# A tryptophan-centered helical site on a DUF6958 family protein: supplementary note on binder replacements

## The site and the starting binder

The target is a DUF6958 family protein from *Jannaschia*; the sequence used may be one domain of it. Its binding site poses a mixed chemical problem. An exposed tryptophan offers a broad nonpolar surface, but arginines and a lysine surround it, and a nearby glycine-rich loop presents mostly backbone. A binder must cover the first, balance the second and satisfy the third. Structures and outcomes here are all computed; no binding has been measured.

Target sequence: MTERIPCRTPANPEGGTSNIPAWKYDAFARAIRAALADGPMRQAEVKDAAAAHLTDEERAAMGSLGWHATTVRLEMEVRGDLRRLPGAPVRVALP

Starting binder sequence: MKRRLSEEEKREDAEEALRELTELIEDFKEIIKTGEMTEDQKSMEEHMMNVILDMITDILNILNVEDE

Folding the sequences together gives this model.
């Protein structure tokens, strides 16, 4: 029995969703929070930084790391669990 | 005190964001080929489009940052 999480986008949260298995959402959300624990980072760096916080089993089963990292990051932004900082480079931080 | 903004810094940021967008588009192609998504394919395709637009908006904002 696999629960799925509908993942939205911040600019159009009532639009379409990608529904990913809950374990993928939970793993990447944990990993992104861990990557940002020491402060903001560039949005482009989040995928590789968060992947370092996944277990070997999670990475092997994730499929596309880039797609899942971006999908989870945007849903976290919709939920208020992550914020995008103004300016350049584009950076993200925990609330 | 006026901070000097480098147009090279803006260009480098936009180029980095464009590279990330390009990688994401390649990921889209893989996901569509595998068919791993849910039965609601149209909703998923709308989501993918919104992700691309989010990234394009970031690139345009970088390029249009003004000092006024």
């Amino acid at each position: 029995m696999t629960e799925r999480i509908p993942c939205r986008t911040p600019a159009n949260p009532e639009g379409g969703t990608s529904n990913i298995p809950a374990w993928k959402y939970d793993a990447f959300a944990r990993a992104i929070r861990a990557a940002l624990a020491d402060g903001p980072m560039r949005q482009a760096e989040v995928k590789d930084a968060a992947a370092a916080h996944l277990t070997d089993e999670e990475r092997a089963a994730m499929g596309s790391l880039g797609w899942h990292a971006t999908t989870v990051r945007l849903e976290m932004e919709v939920r208020g669990d992550l914020r995008r900082l103004p300016g350049a480079p584009v950076r993200v931080a925990l609330p | 005190m006026k901070r000097r903004l480098s147009e090279e810094e803006k260009r480098e940021d936009a180029e980095e964001a464009l590279r990330e967008l390009t990688e994401l588009i390649e990921d889209f192609k893989e996901i569509i080929k595998t068919g791993e998504m849910t039965e609601d394919q149209k909703s998923m395709e709308e989501h993918m489009m919104n992700v691309i637009l989010d990234m394009i908006t970031d690139i345009l904002n970088i390029l249009n940052v003004e000092d006024e």

The binder is a 68-residue minibinder that uses two helices. In helix 1, L24, F28 and I31 lie on the target's W67, while D13, E16, E20 and E23 run along its P89, R42, A44 and K47. In helix 2, S43, E46 and H47 meet the target's loop and strand around G15 to S18, and D54 and D58 pair with its R84.

## The W67 face and its surroundings

Trial 1 makes the replacements E20S and V51L in the starting binder. The affinity conferred by E20S and V51L is predicted to trail that of the best design so far by a wide margin, so neither is kept. Binder E20 rests on target A44 in helix 1, and V51 on target L74 in helix 2. The variant has no reliable modelled placement, so its new contacts cannot be read and the contacts do not explain the loss.

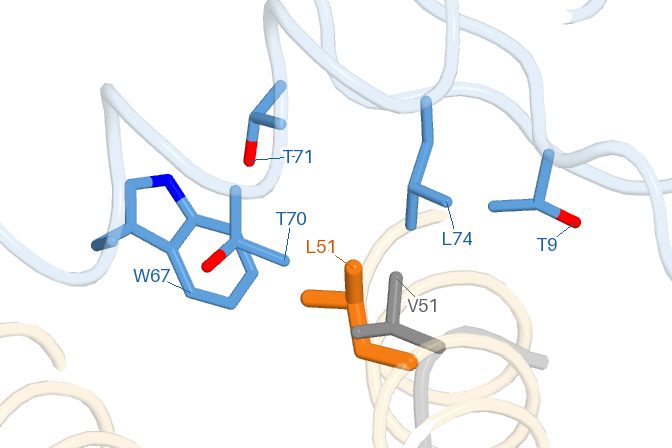
Close-up of V51L with target residues T9, W67, T70, T71 and L74 in blue, the old side chain in gray and the new one in orange. Throughout, dashed lines are the polar contacts of just the one model drawn; the text goes by what most predictions agree on, which may be fewer bonds.

Trial 2 tests D27H and S43N. Under D27H and S43N, the predicted affinity of this binder moves sharply downward, and the starting binder remains the best design so far. D27 hydrogen-bonds to target S64 and to the backbone of W67; S43, at the start of helix 2, hydrogen-bonds to the backbone of T17. Replacing D27 removes an acid from this polar patch, which may contribute, but the variant's placement is too uncertain to show what replaces these contacts.

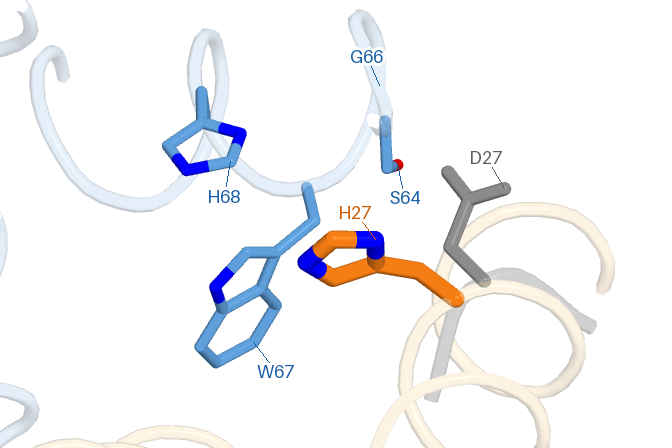
Close-up of D27H, laid onto the earlier design's pose, with target residues S64, G66, W67 and H68.

Trial 3 brings L24F and E36D. The predicted outcome of L24F and E36D for engagement of the target is an improvement, and both are carried forward. L24 touches only target W67; F24 covers W67 and also T70. D36, in the loop between the helices, grazes G63 and S64, where E36 has no lasting contact. The larger aromatic surface at position 24 probably helps, though the two replacements are not separated.

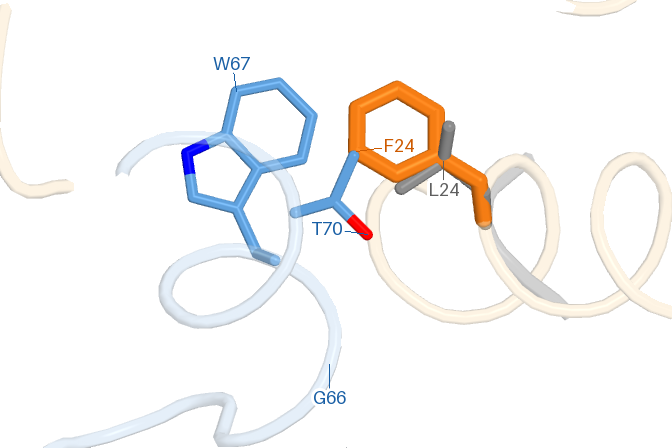
Close-up of L24F with target residues G66, W67 and T70.

Trial 4 makes F28M and D36N. As a result of F28M and D36N, predicted affinity decreases greatly, and both are dropped. F28 lies on target W67 beside F24, and D36 sits at the edge of G63 and S64. Methionine gives up an aromatic ring facing W67, a plausible part of the loss; asparagine also removes a charge, and no dependable pose is available to divide the blame.

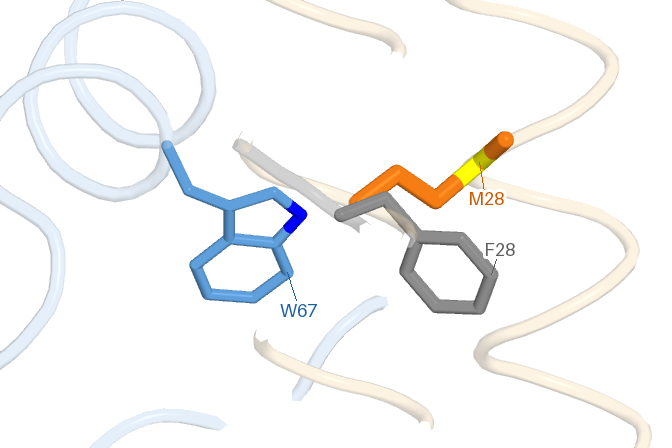
Close-up of F28M with target residue W67.

Trial 5 tries E23R and M44F. E23R and M44F, compared with the best design so far, are predicted to reduce affinity for the target severely, so the design is unchanged. E23 forms a salt bridge with target K47, while M44 in helix 2 lies on W67. Arginine would put a positive charge near a lysine, which likely costs binding. The effect of M44F cannot be isolated, and the variant's pose is not trustworthy.

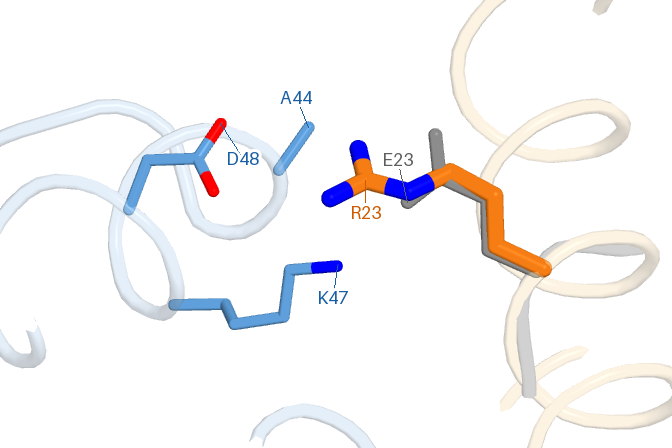
Close-up of E23R with target residues A44, K47 and D48.

Trial 6 introduces F24W and E39D. Once F24W and E39D are made, the predicted interaction with the target is undermined, and neither is retained. W24 still covers target W67 and T70, as F24 does. In the loop, however, E39 hydrogen-bonds to S18 and to the backbone of N19, and D39 keeps no lasting contact. The shorter acid may fail to reach, although the larger ring at 24 could also contribute.

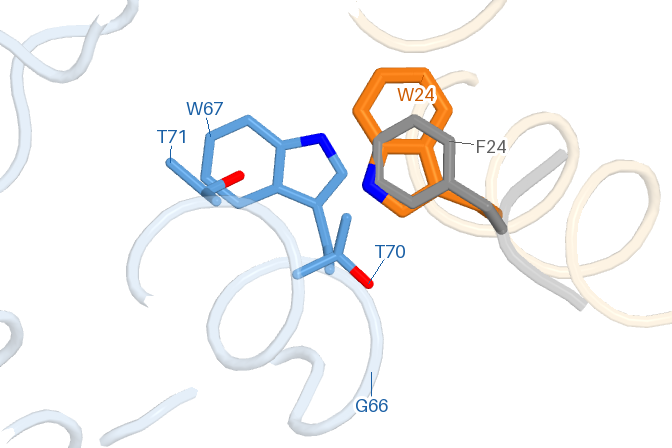
Close-up of F24W with target residues G66, W67, T70 and T71.

## The helix 1 rim and the glycine loop

Trial 7 makes E20Q and T38G. The affinity conferred by E20Q and T38G is predicted to exceed that of the best design so far, and both are carried forward. E20 bonds to target Q43 and R73; Q20 instead touches A44 and hydrogen-bonds to its backbone. G38 loses the hydrogen bond that T38's backbone makes to R4. Glutamine's neutral, polar side chain appears to suit this spot, but the lost contacts leave the gain only partly explained.

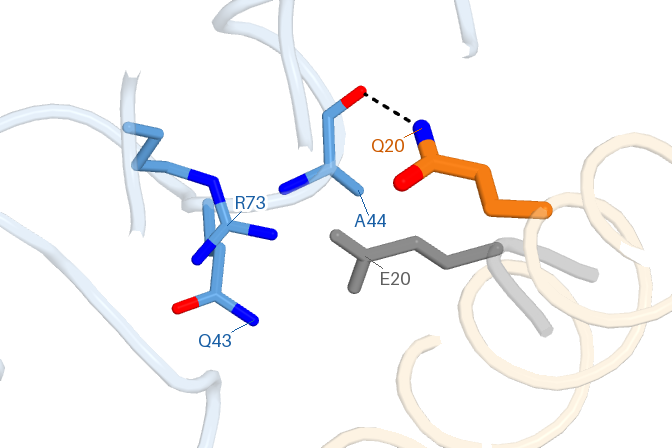
Close-up of E20Q with target residues Q43, A44 and R73.

Trial 8 tests E46Q and N50E, both in helix 2. Under E46Q and N50E, the predicted affinity of this binder moves downward, and both are set aside. E46 rests on target G15 and G16 and hydrogen-bonds to the backbone of G16; Q46 only brushes G16. N50 touches T9 and N12, whereas E50 keeps only N12. Losing the acid's hydrogen bond at 46 is a likely factor.

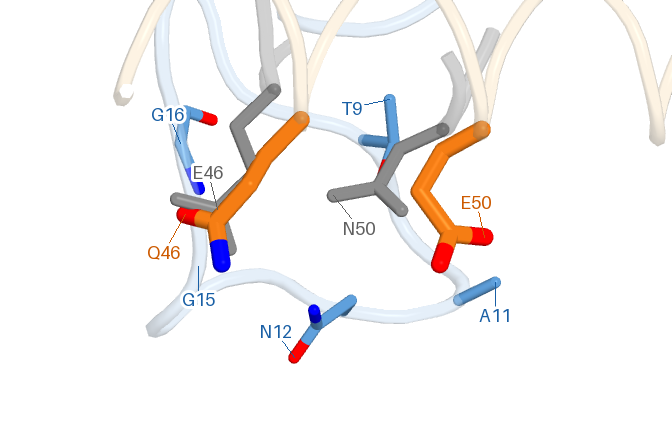
Close-up of N50E and E46Q with target residues T9, A11, N12, G15 and G16.

Trial 9 makes D13A and I31K. The predicted outcome of D13A and I31K for engagement of the target is a large improvement, and both join the best design so far. D13 holds target R42, P89 and the backbone of V90; A13 keeps only P89, while binder E16 now forms the salt bridge with R42. K31 stays against W67, as I31 does. One acid serving R42 may be enough, leaving a small nonpolar residue to face the proline.

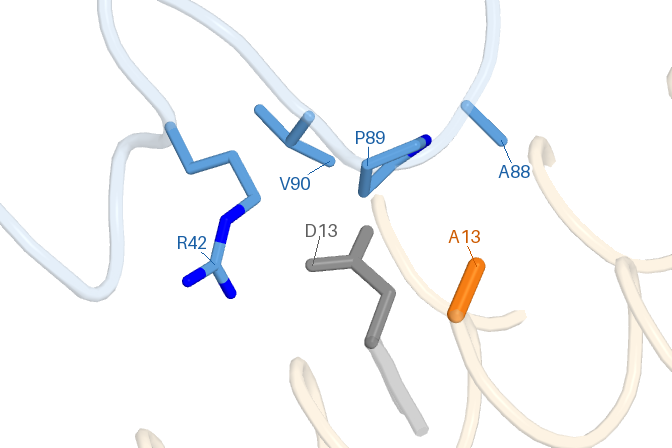
Close-up of D13A with target residues R42, A88, P89 and V90.

Trial 10 brings T34E and V65M. As a result of T34E and V65M, predicted affinity increases, and both are carried forward. T34, near the end of helix 1, has no lasting contact; E34 reaches target G63 and hydrogen-bonds to the backbone of S64. Near the binder's C-terminus, M65 covers G87 and A88, which V65 does not. Both longer side chains add contacts, a reasonable source of the gain.

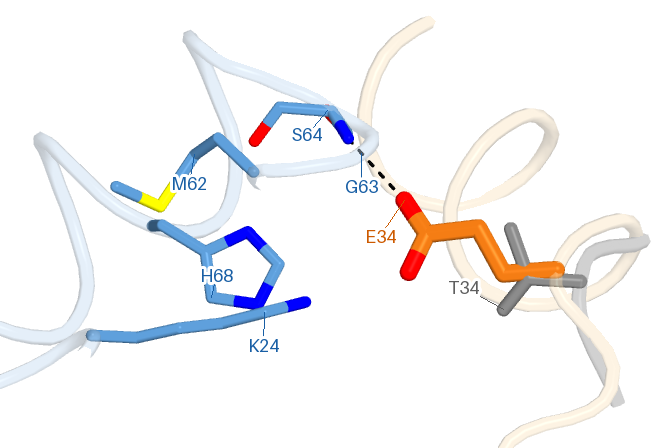
Close-up of T34E with target residues K24, M62, G63, S64 and H68.

## The helix 2 edge and the charged corner

Trial 11 makes Q41L and T57K. Q41L and T57K, compared with the best design so far, are predicted to preserve affinity for the target, with no clear difference, and are not adopted. Neither Q41 nor T57 has a lasting contact; L41 gains none, and K57 only grazes target A11. Both positions seem peripheral.

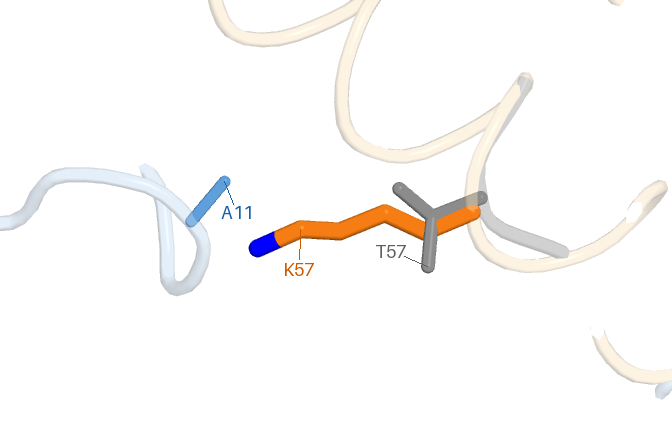
Close-up of T57K with target residue A11.

Trial 12 tries K31N and S43E. Once K31N and S43E are made, the predicted interaction with the target is badly undermined, and both are rejected. N31 still touches target W67, but with a shorter side chain than K31. S43 bonds to T17, backbone to backbone and through its side chain; E43 bonds to N19 instead. The added bulk and charge at 43 may disturb this edge, since binder E39 also loses N19.

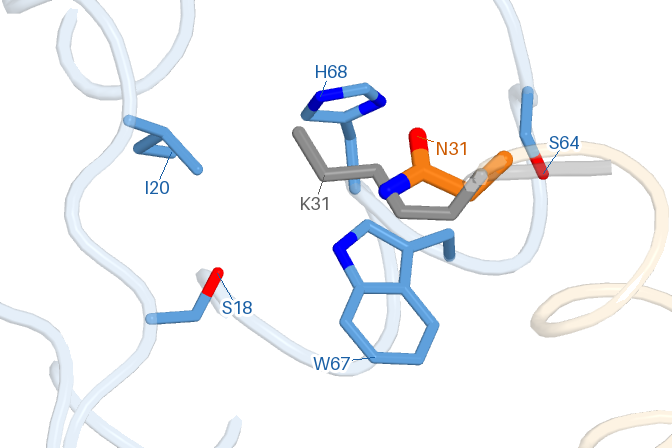
Close-up of K31N with target residues S18, I20, S64, W67 and H68.

Trial 13 makes E9G and M55L. The affinity conferred by E9G and M55L is predicted to equal that of the best design so far, within uncertainty, and the design stays as it is. Neither E9 nor M55 has a lasting target contact; G9 gains none, and L55 lightly touches Q43. That fits a small effect.

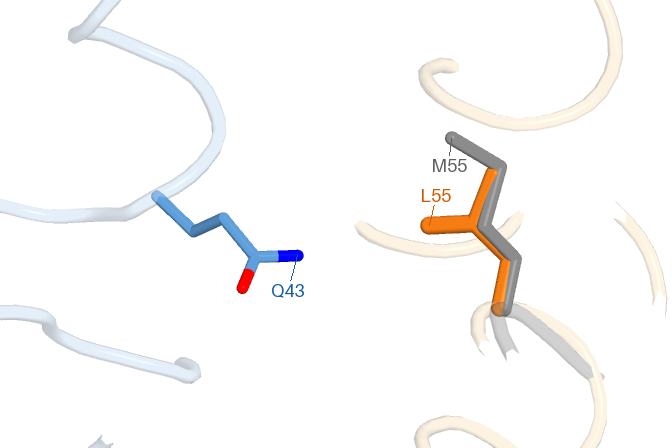
Close-up of M55L with target residue Q43.

Trial 14 tests E16W and E46K. Under E16W and E46K, the predicted affinity of this binder moves steeply downward, and neither is kept. E16 forms a salt bridge with target R42; W16 rests on A44 and P89 without it. K46 still touches G16 but loses the hydrogen bond that E46 makes to its backbone. Losing acids at both sites is a plausible cause.

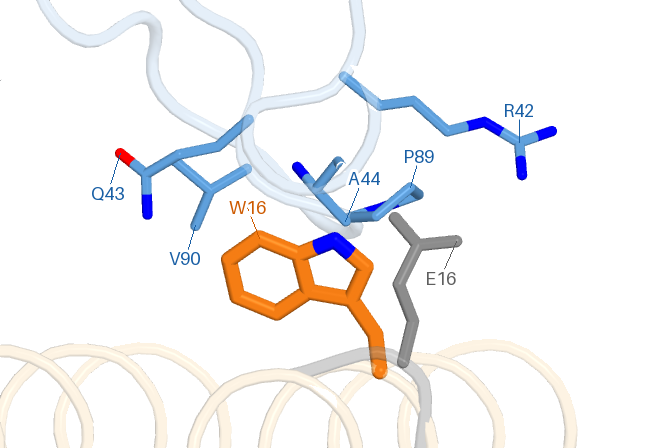
Close-up of E16W with target residues R42, Q43, A44, P89 and V90.

Trial 15 makes D36W and S43E. The predicted outcome of D36W and S43E for engagement of the target is a heavy loss, so both are discarded. D36 now forms a salt bridge with target R4, which W36 cannot make, although binder E39 picks up R4. E43 keeps a hydrogen bond to the backbone of T17, but the backbone pairing there disappears. The lost charge at 36 may matter, yet the two effects remain entangled.

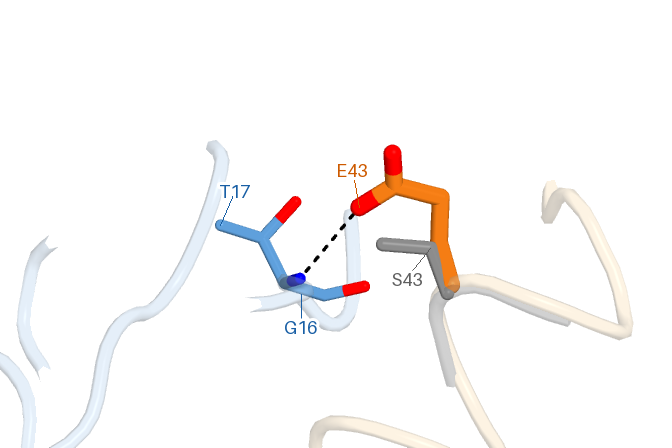
Close-up of S43E with target residues G16 and T17.

Trial 16 brings S43A and E46D. As a result of S43A and E46D, predicted affinity holds, with no clear change, and neither is adopted. A43 loses S43's hydrogen bonds to target T17 and only skims G16 and T17. D46 still touches G16 and hydrogen-bonds to its backbone, though it gives up G15. Keeping an acid at 46 may help explain the steadiness.

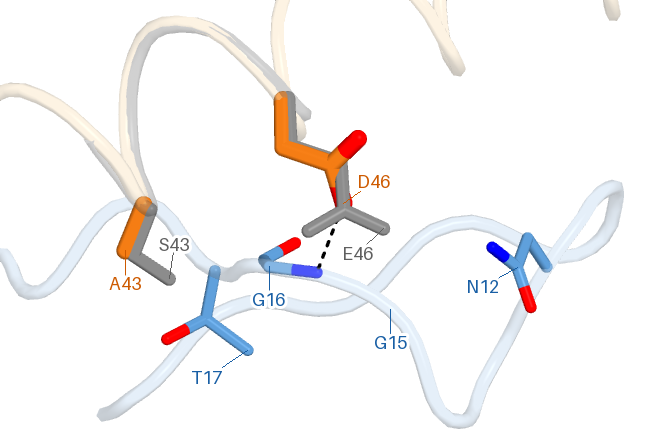
Close-up of E46D and S43A with target residues N12, G15, G16 and T17.

Trial 17 makes F24W and E30Y. F24W and E30Y, compared with the best design so far, are predicted to reduce affinity for the target drastically, and the design is unchanged. W24 again covers target W67 and T70, while Y30 loses E30's hydrogen bond to S64. Binder F28 also leaves W67. The bulkier ring at 24 may crowd its neighbor, but Y30 could contribute too.

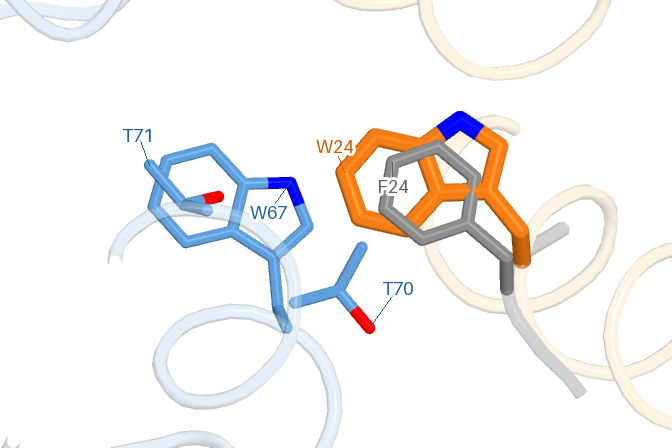
Close-up of F24W with target residues W67, T70 and T71.

Trial 18 tries E16W and M44L. Once E16W and M44L are made, the predicted interaction with the target is profoundly undermined, and both are refused. W16 remains against target R42 and A44 but cannot replace E16's salt bridge with R42. L44 touches S18 and W67 but loses M44's backbone pairing with T17. The missing acid at 16 is a likely contributor.

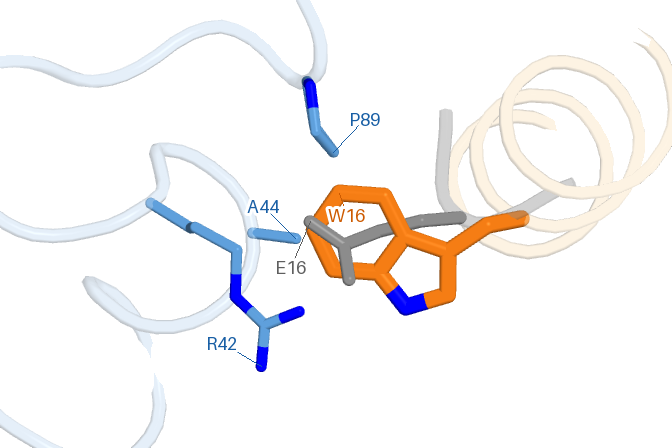
Close-up of E16W with target residues R42, A44 and P89.

The overall best is therefore the design reached in trial 10, which carries D13A, E20Q, L24F, I31K, T34E, E36D, T38G and V65M. Its predicted affinity is far above that of the starting binder, and its modelled interface is confident.

Final binder sequence: MKRRLSEEEKREAAEEALRQLTEFIEDFKEKIKEGDMGEDQKSMEEHMMNVILDMITDILNILNMEDE

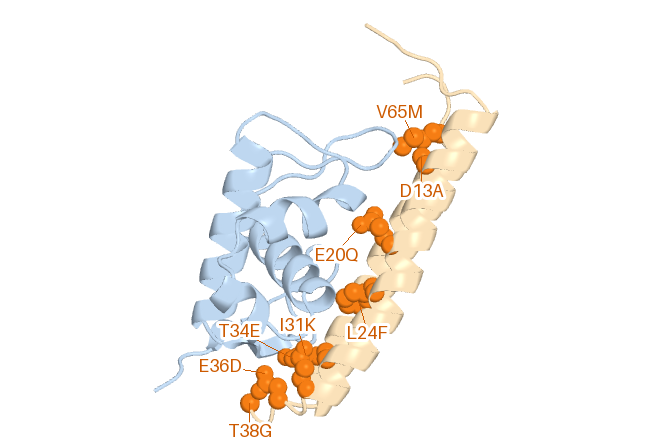
The whole final complex, with the target in pale blue, the binder in pale orange and side chains that differ from the start as orange spheres.

## What this target wants from a binder

The predictions favor an aromatic pair, F24 and F28, over the target's W67. Phenylalanine at 24 accompanies a gain over leucine, and tryptophan there accompanies losses twice, always alongside another replacement. At 31, lysine is favored over isoleucine and asparagine, with the same caution.

Around that center, the predictions favor acids placed singly. E16 answers target R42, and both tryptophan variants there fare far worse. E34 suits the backbone near S64, and D36 can pair with R4. At 46, an acid that reaches the backbone of G16 looks valuable: aspartate holds, while glutamine and lysine accompany losses. Yet more acid is not always better, since neutral Q20 and A13 both belong to the best design.

Position 43 seems to need a small side chain. Alanine is tolerated even without the T17 hydrogen bonds, whereas glutamate fails in two combinations and asparagine in one. M65 adds useful nonpolar cover over G87 and A88.

The main things to avoid are a positive charge near K47, bulk in place of E16, and the loss of acids that meet the loops. Because every trial pairs two replacements, these remain predicted tendencies rather than isolated effects.